# Mutating a nanobody against a Chloroflexota FHA domain protein

A phenylalanine on a short helix was the landmark of this site on an FHA domain-containing protein from Chloroflexota. Nearby lay strands bearing tyrosine, leucine and glutamines, flanked by loops. All structures and binding outcomes here were predicted by computer, and none was measured.

Target: MSGKFCPICKNKNKREAGTCKFCGAQLTETHTDRATTTRNTSGLRNIPKNIPESFIDYELIPKNGVALYAAGASKPSYLHIDKELIIGRKEGKSSEKFLDLSDLDSFNLGLSRRHAVIRHVETGYEVIDLSSTNGSWLNNERLVPNKPYKLGSGAQMRFGLLQILIIYHSGLKPGT

Starting nanobody: EVQLVESGGGLVQAGGSLRLSCVASGIIASLDFAAWYRQPPGNERDWVATIFFDKTKYADSVKGRFTVSRDNAKNTLYLQMNSLEPEDTATYYCWDFWNNIWGQGTLVTVSS

This is the structural model for those sequences.
Amino acid sequence: MSGKFCPICKNKNKREAGTCKFCGAQLTETHTDRATTTRNTSGLRNIPKNIPESFIDYELIPKNGVALYAAGASKPSYLHIDKELIIGRKEGKSSEKFLDLSDLDSFNLGLSRRHAVIRHVETGYEVIDLSSTNGSWLNNERLVPNKPYKLGSGAQMRFGLLQILIIYHSGLKPGT
Amino acid sequence: EVQLVESGGGLVQAGGSLRLSCVASGIIASLDFAAWYRQPPGNERDWVATIFFDKTKYADSVKGRFTVSRDNAKNTLYLQMNSLEPEDTATYYCWDFWNNIWGQGTLVTVSS
């Protein structure tokens, strides 16, 4: 099957792709309601939030862990998550494992001391808001407090104002 | 609350150079996942370059001539454009992934 080129990044994608895997641009639009296409003729559409796979160094990601890309941090965090990782404002010493946010102003990001947890489960990862003051979001949808949500690789999370992108090895990825 | 402002556009002769700036402001001003796009007159917006933390990628049409860089202290993303050609004439836009926002654009005109 011949592929198709992304109109934005010009990289070749599969013919059936709806979104460019390299830059996240929309590649096709189904015109099931023809009136909706007249609103978006400006060329100023939002870019889909997919990361080009060539940017991810999968060999740096621990087998039982993740890469966390926090907006404003100097570099990603590569972490083992054996059971749980707390997102929050760590104060003093703690026996719980916290994401290191020392490069960021976590107080001004609106983080609770124990804002959320990323939990390693048999099928991957979950995220749970721990009744945070300012809330948690997964892919722009607000989390119900204390309810576990499945956390796919490539997901974007927000905890207060802190934005985090997660990448991890999936069970479907060769060599992992 | 996050705003992007491009500057540095103007008229330049073919073969010349120009450096564009995109300044981000706001509580979380982050250009660690950002891109440059351009819209030639009468055409759709084209991808030019993307930065993702310490990695960059360029459209084939600008490889070797354009360079993206970032100054974290100034919260600024740069596009250095060398060996400019008339086909590079466009309005150039900065885009921020985290907040999904665009700047107002800066016009670059490359004359023969």
């Amino acid at each position: 099957m011949s592929g198709k080129f992304c109109p934005i990044c010009k990289n070749k994608n599969k013919r059936e792709a709806g979104t460019c895997k390299f830059c996240g641009a929309q590649l096709t639009e189904t015109h099931t309601d023809r009136a909706t296409t007249t609103r978006n003729t400006s060329g100023l559409r939002n870019i889909p939030k997919n990361i080009p796979e060539s940017f991810i160094d999968y060999e740096l990601i621990p087998k039982n862990g993740v890469a966390l890309y926090a907006a404003g941090a100097s570099k990603p965090s590569y972490l083992h998550i054996d059971k749980e990782l707390i997102i929050g404002r760590k104060e003093g010493k703690s026996s719980e494992k916290f994401l290191d946010l020392s490069d960021l102003d976590s107080f001004n990001l609106g983080l609770s001391r124990r804002h959320a947890v990323i939990r390693h489960v048999e099928t991957g990862y979950e995220v749970i808001d721990l009744s945070s003051t300012n809330g948690s979001w997964l892919n722009n949808e607000r989390l119900v407090p204390n309810k576990p949500y499945k956390l796919g690789s490539g997901a974007q999370m927000r905890f207060g104002l802190l934005q985090i992108l997660i990448i991890y090895h999936s069970g479907l990825k060769p060599g992992t | 609350e996050v705003q992007l402002v491009e500057s540095g556009g103007g008229l330049v002769q073919a073969g010349g150079s120009l450096r564009l700036s995109c300044v981000a402001s706001g509580i979380i001003a982050s250009l660690d996942f950002a891109a440059w796009y351009r819209q030639p007159p009468g055409n759709e917006r084209d991808w030019v370059a993307t930065i993702f933390f310490d990695k960059t990628k360029y459209a084939d049409s600008v490889k070797g001539r354009f360079t993206v860089s970032r100054d974290n202290a100034k919260n600024t993303l740069y596009l250095q454009m060398n060996s400019l050609e008339p086909e590079d004439t466009a309005t150039y836009y900065c885009w921020d992934f985290w907040n999904n926002i665009w700047g107002q654009g800066t016009l670059v005109t490359v004359s023969s």

Residues are numbered sequentially along each chain, not by an antibody scheme. Each design was compared with the template, the best sequence up to that point.

## 1. F52Y

With F52Y in CDR2, predicted affinity was lower. The nanobody's Phe52 had nestled among the target's Ile51, Phe55, Tyr69 and Leu165. Tyrosine hydrogen-bonded to the Phe55 backbone but, as the pose shifted, packed against that residue alone. The hydroxyl probably suited this greasy patch poorly, and the template kept phenylalanine.

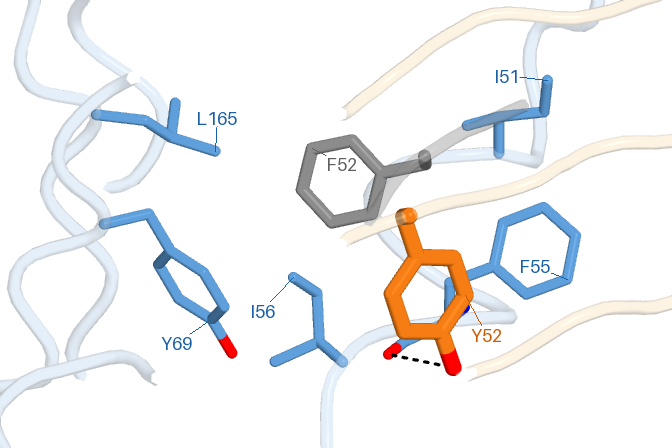
F52Y, with the old side chain gray, the new one orange, and target residues including Ile51, Phe55, Tyr69 and Leu165 blue. Only one of the repeated predictions is pictured each time, with dashes for its possible hydrogen bonds; a bond that most other predictions lack is treated as absent in the text.

## 2. F53L

F53L, next along CDR2, gave a better predicted binder. Both side chains leaned on the target's Tyr69, so the local contact did not explain the gain. The smaller leucine may have let the nanobody settle differently, since its Trp98 now reached Tyr69 too. This design became the template.

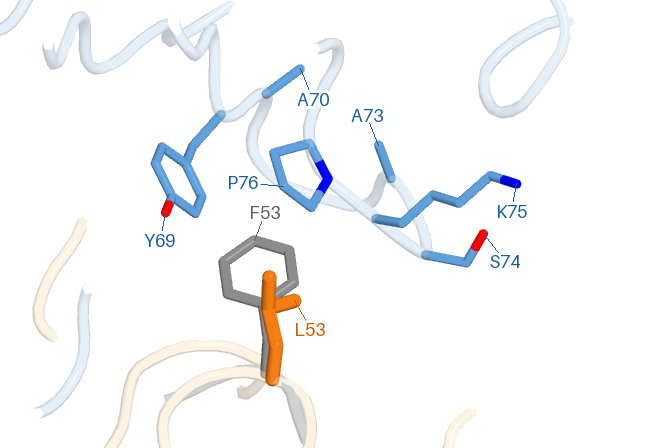
F53L beside the target's Tyr69, Lys75 and Pro76.

## 3. W98F

The CDR3 mutation W98F came out behind in the prediction. Tryptophan had spread across the target's Tyr69, Ala70, Ala71, Gln156, Gln163, Ile164 and Leu165. Phenylalanine lost the tyrosine and alanines, along with a hydrogen bond from its own backbone to Gln156. A single ring seemed too small for this surface, so Trp98 stayed.

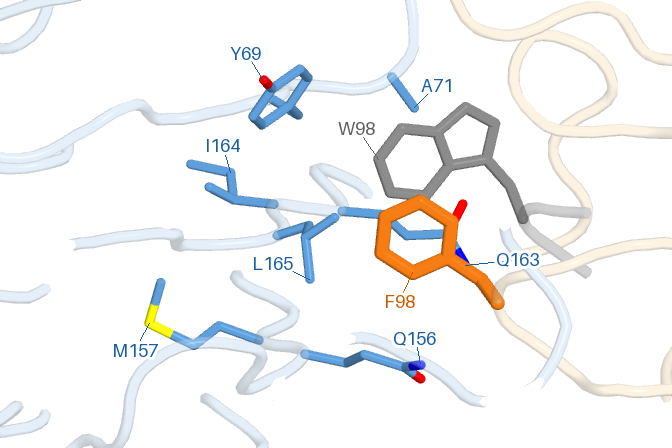
W98F with the target's Tyr69, Ala71, Gln156 and Leu165.

## 4. F97W

Predicted affinity was higher with F97W, also in CDR3. Phenylalanine had rested on the target's Lys49 and Ile51, and tryptophan added Asn50, Gln156 and Leu165. Its backbone hydrogen-bonded to Lys49, and its side chain to the Asn50 backbone. The indole, larger and carrying an NH donor, plausibly tied the target's loop to its strands. The mutation joined F53L in the template.

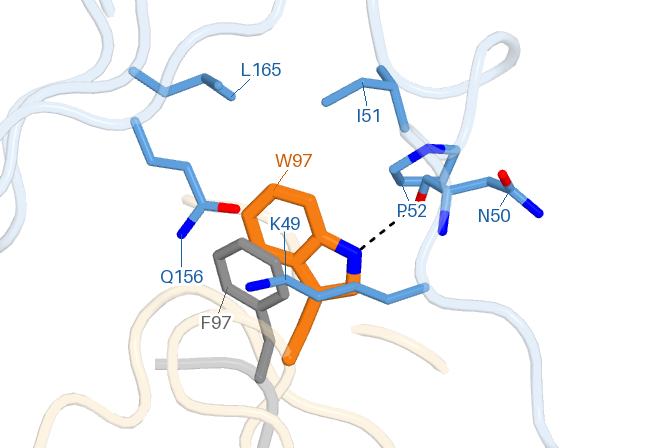
F97W among the target's Lys49, Asn50, Ile51, Gln156 and Leu165.

## 5. D32N

D32N in CDR1 left predicted affinity essentially unchanged. Aspartate and asparagine both hydrogen-bonded to the backbone of the target's Gly72, and asparagine also touched Ala71. The negative charge appeared dispensable with that bond intact. The template retained Asp32.

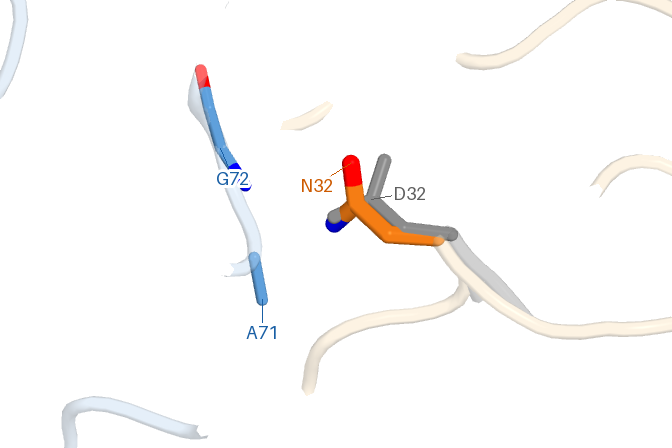
D32N next to the target's Ala71 and Gly72.

## 6. I28W

I28W, another CDR1 mutation, finished about level in the prediction. Isoleucine had lain against the target's Arg158. Tryptophan kept that contact, reached Leu161 and hydrogen-bonded through its backbone to Gln163. These additions brought no clear benefit, and the mutation was not adopted.

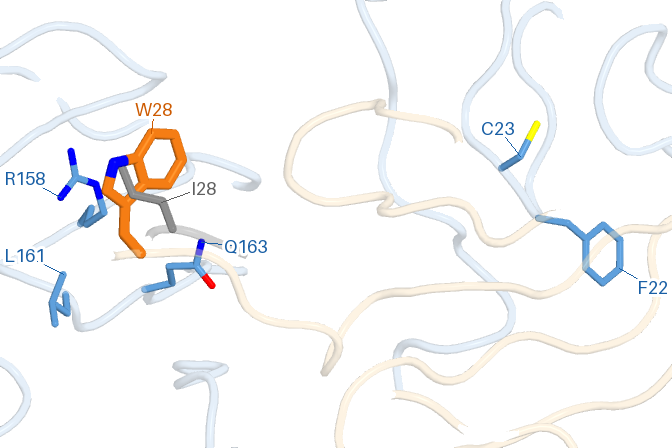
I28W near the target's Arg158, Leu161 and Gln163.

## 7. K57T

K57T in CDR2 made a poorer predicted binder. Threonine still met the target's Phe55, as lysine had, but the nanobody shifted, parting its Phe52 from the target's Pro52 and its Trp95 from the target's Lys49. Lysine's long, flexible chain may have fitted against the ring more easily, and it was kept.

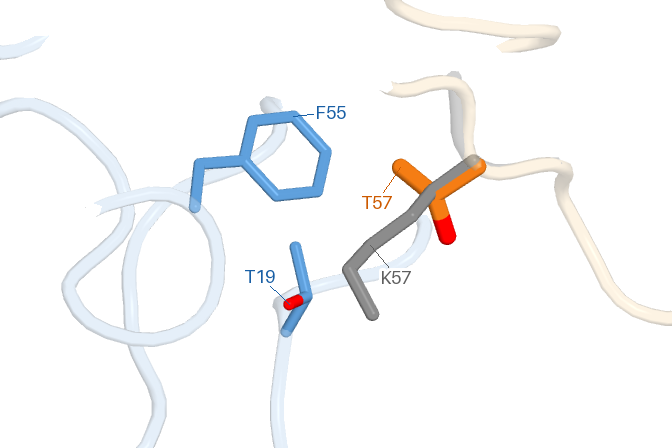
K57T near the target's Thr19 and Phe55, with the old binder laid onto the new pose.

## 8. F33Y

Predicted affinity fell with F33Y in CDR1. Phenylalanine had packed against the target's Tyr69 and Ala71, whereas tyrosine lay against Ile51. The nanobody's Phe52 also lost the target's Pro52 and Leu165. The hydroxyl, which found no hydrogen-bond partner on the target, may have displaced the ring. Phe33 remained.

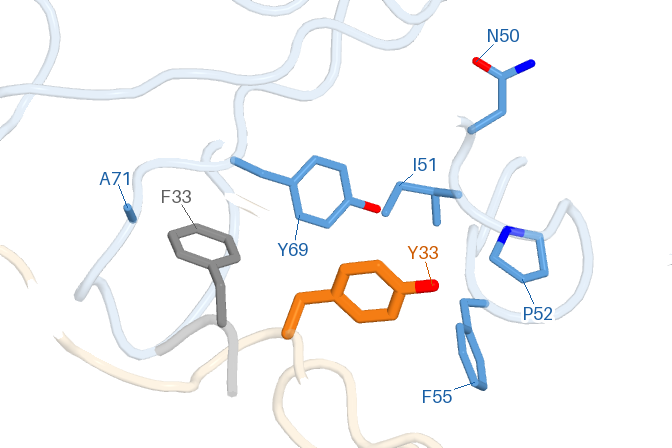
F33Y with the target's Ile51, Tyr69 and Ala71.

## 9. W95G

The W95G design, altered at the base of CDR3, was inferior by the score. Tryptophan had covered the target's Ile47 and Lys49, while glycine made no lasting contact. Removing the side chain gave up hydrophobic packing and perhaps loosened CDR3, whose Trp97 slipped off the target's Leu165. The template kept Trp95.

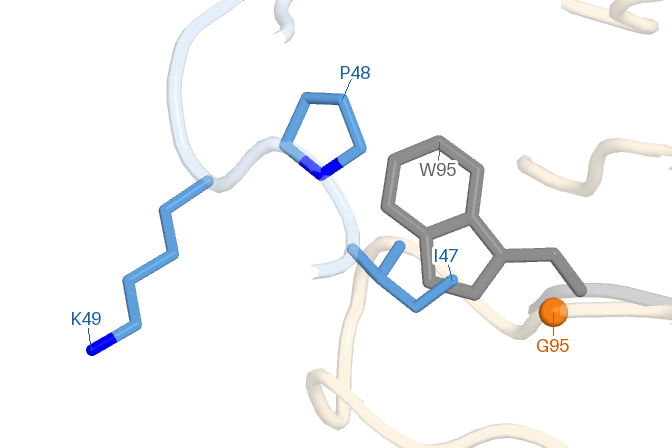
W95G opposite the target's Ile47, Pro48 and Lys49.

## 10. T50L

T50L in CDR2 came out behind in the prediction. Threonine had touched the target's Phe55, but leucine met the target's Pro52, which the nanobody's Phe52 then lost. The nanobody's Trp97 also gave up its hydrogen bond to the target's Asn50 backbone. The extra bulk likely crowded its neighbors, and Thr50 stayed.

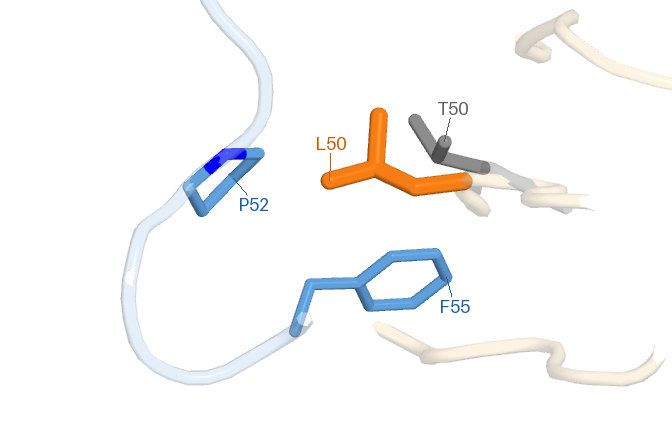
T50L beside the target's Pro52 and Phe55.

## 11. F52Y

When F52Y was tried on the template carrying Leu53 and Trp97, predicted affinity was far lower. Phenylalanine here contacted the target's Pro52, Phe55, Tyr69 and Leu165. Tyrosine held only Phe55 and Tyr69, with no hydrogen bond, and the nanobody's Phe33 moved off Tyr69 and Ala71. Again the hydroxyl seemed ill-suited, and the mutation was dropped.

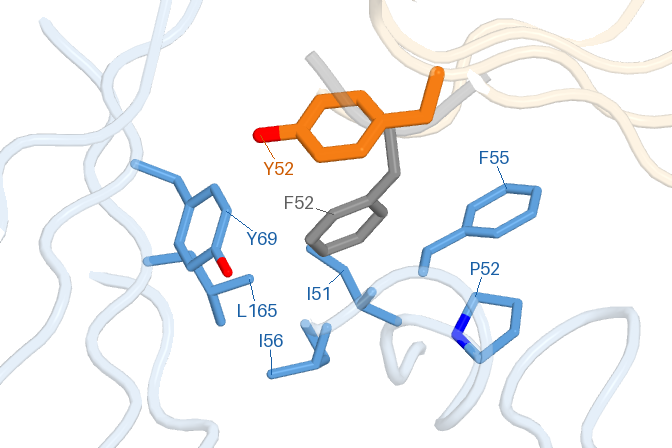
F52Y among the target's Pro52, Phe55, Tyr69 and Leu165.

## 12. L53S

L53S produced a much poorer predicted binder. Leucine had sat against the target's Tyr69, Lys75 and Pro76, but serine left Tyr69 and only grazed Ser74, Lys75 and Pro76. Since leucine had also beaten phenylalanine, the position appeared to prefer a medium-sized hydrophobic group. Leu53 was retained.

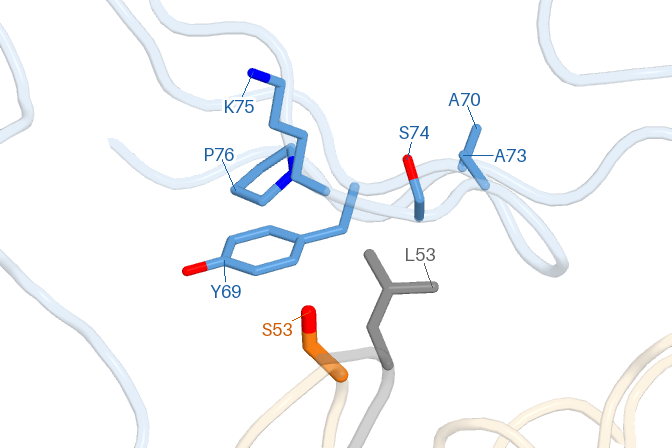
L53S with the target's Tyr69, Ser74, Lys75 and Pro76.

## 13. F52L

The prediction put F52L far behind the template. Leucine preserved phenylalanine's contacts with the target's Phe55 and Tyr69 but missed Pro52 and Leu165. Farther off, the nanobody's Tyr37 and Trp95 lifted from the target's Ile47. Hydrophobicity alone was apparently insufficient without the flat ring, so Phe52 stayed.

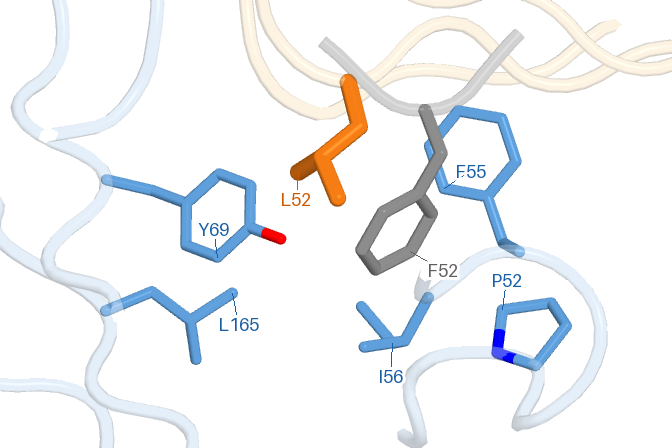
F52L amid the target's Pro52, Phe55, Tyr69 and Leu165.

## 14. F52P

With F52P, predicted affinity dropped sharply. Proline maintained none of phenylalanine's contacts, and its constrained backbone may have reshaped CDR2. The nanobody's Leu53 left the target's Lys75 and Pro76, while its Asp54 approached the target's similarly charged Asp57. The template was unchanged.

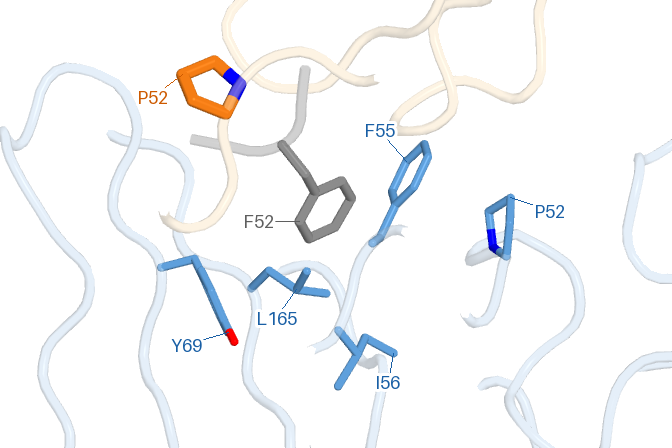
F52P facing the target's Pro52, Phe55, Tyr69 and Leu165.

## 15. K57Y

K57Y was greatly inferior by the score. Tyrosine kept lysine's contact with the target's Phe55, and added packing and a hydrogen bond at Ser54. As with threonine, however, the nanobody's Phe52 lost the target's Pro52 and its Trp95 lost the target's Lys49. Both replacements removed a positive charge and a flexible chain, either of which might have mattered. Lys57 was kept.

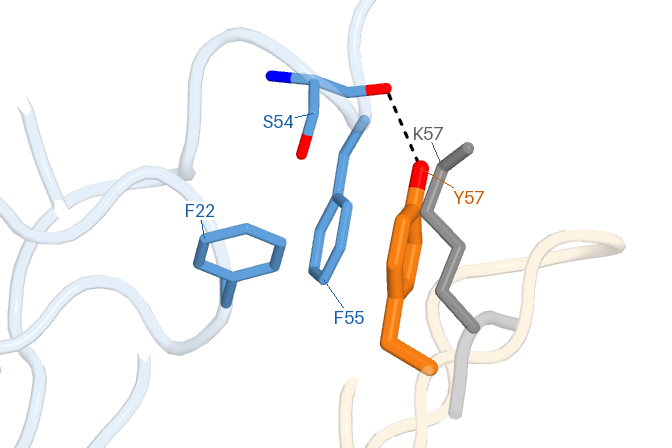
K57Y near the target's Phe22, Ser54 and Phe55.

## What the predictions favored

The best design carried F53L and F97W. It was a far better predicted binder than the starting nanobody, with a confidently modelled interface.

Final nanobody: EVQLVESGGGLVQAGGSLRLSCVASGIIASLDFAAWYRQPPGNERDWVATIFLDKTKYADSVKGRFTVSRDNAKNTLYLQMNSLEPEDTATYYCWDWWNNIWGQGTLVTVSS

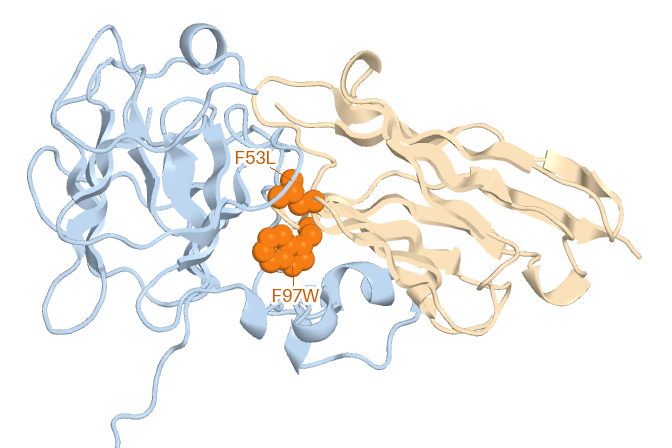
The final complex, with the target pale blue, the nanobody pale orange and the mutated side chains as orange spheres.

The predictions favored phenylalanine at nanobody positions 33 and 52, both against the target's Tyr69, and medium-sized, hydrophobic leucine at 53. In CDR3 they favored tryptophans: Trp95 on the target's Ile47 and Lys49, Trp97 spanning Lys49 to Leu165, and Trp98 over Gln156, Gln163, Ile164 and Leu165. Around the target's Phe55, they preferred the nanobody's compact Thr50 and flexible Lys57. The salt bridge from its Lys55 to the target's Asp57 persisted but was never tested.

Nanobody positions 28 and 32 tolerated the mutations tried. The changes to avoid, by these predictions, were ring hydroxyls at 33 or 52, smaller side chains at 52, 95 or 98, serine at 53, leucine at 50, and threonine or tyrosine at 57. Every mutation shifted the modelled pose, so a new local contact was worth judging only alongside what happened across the rest of the interface.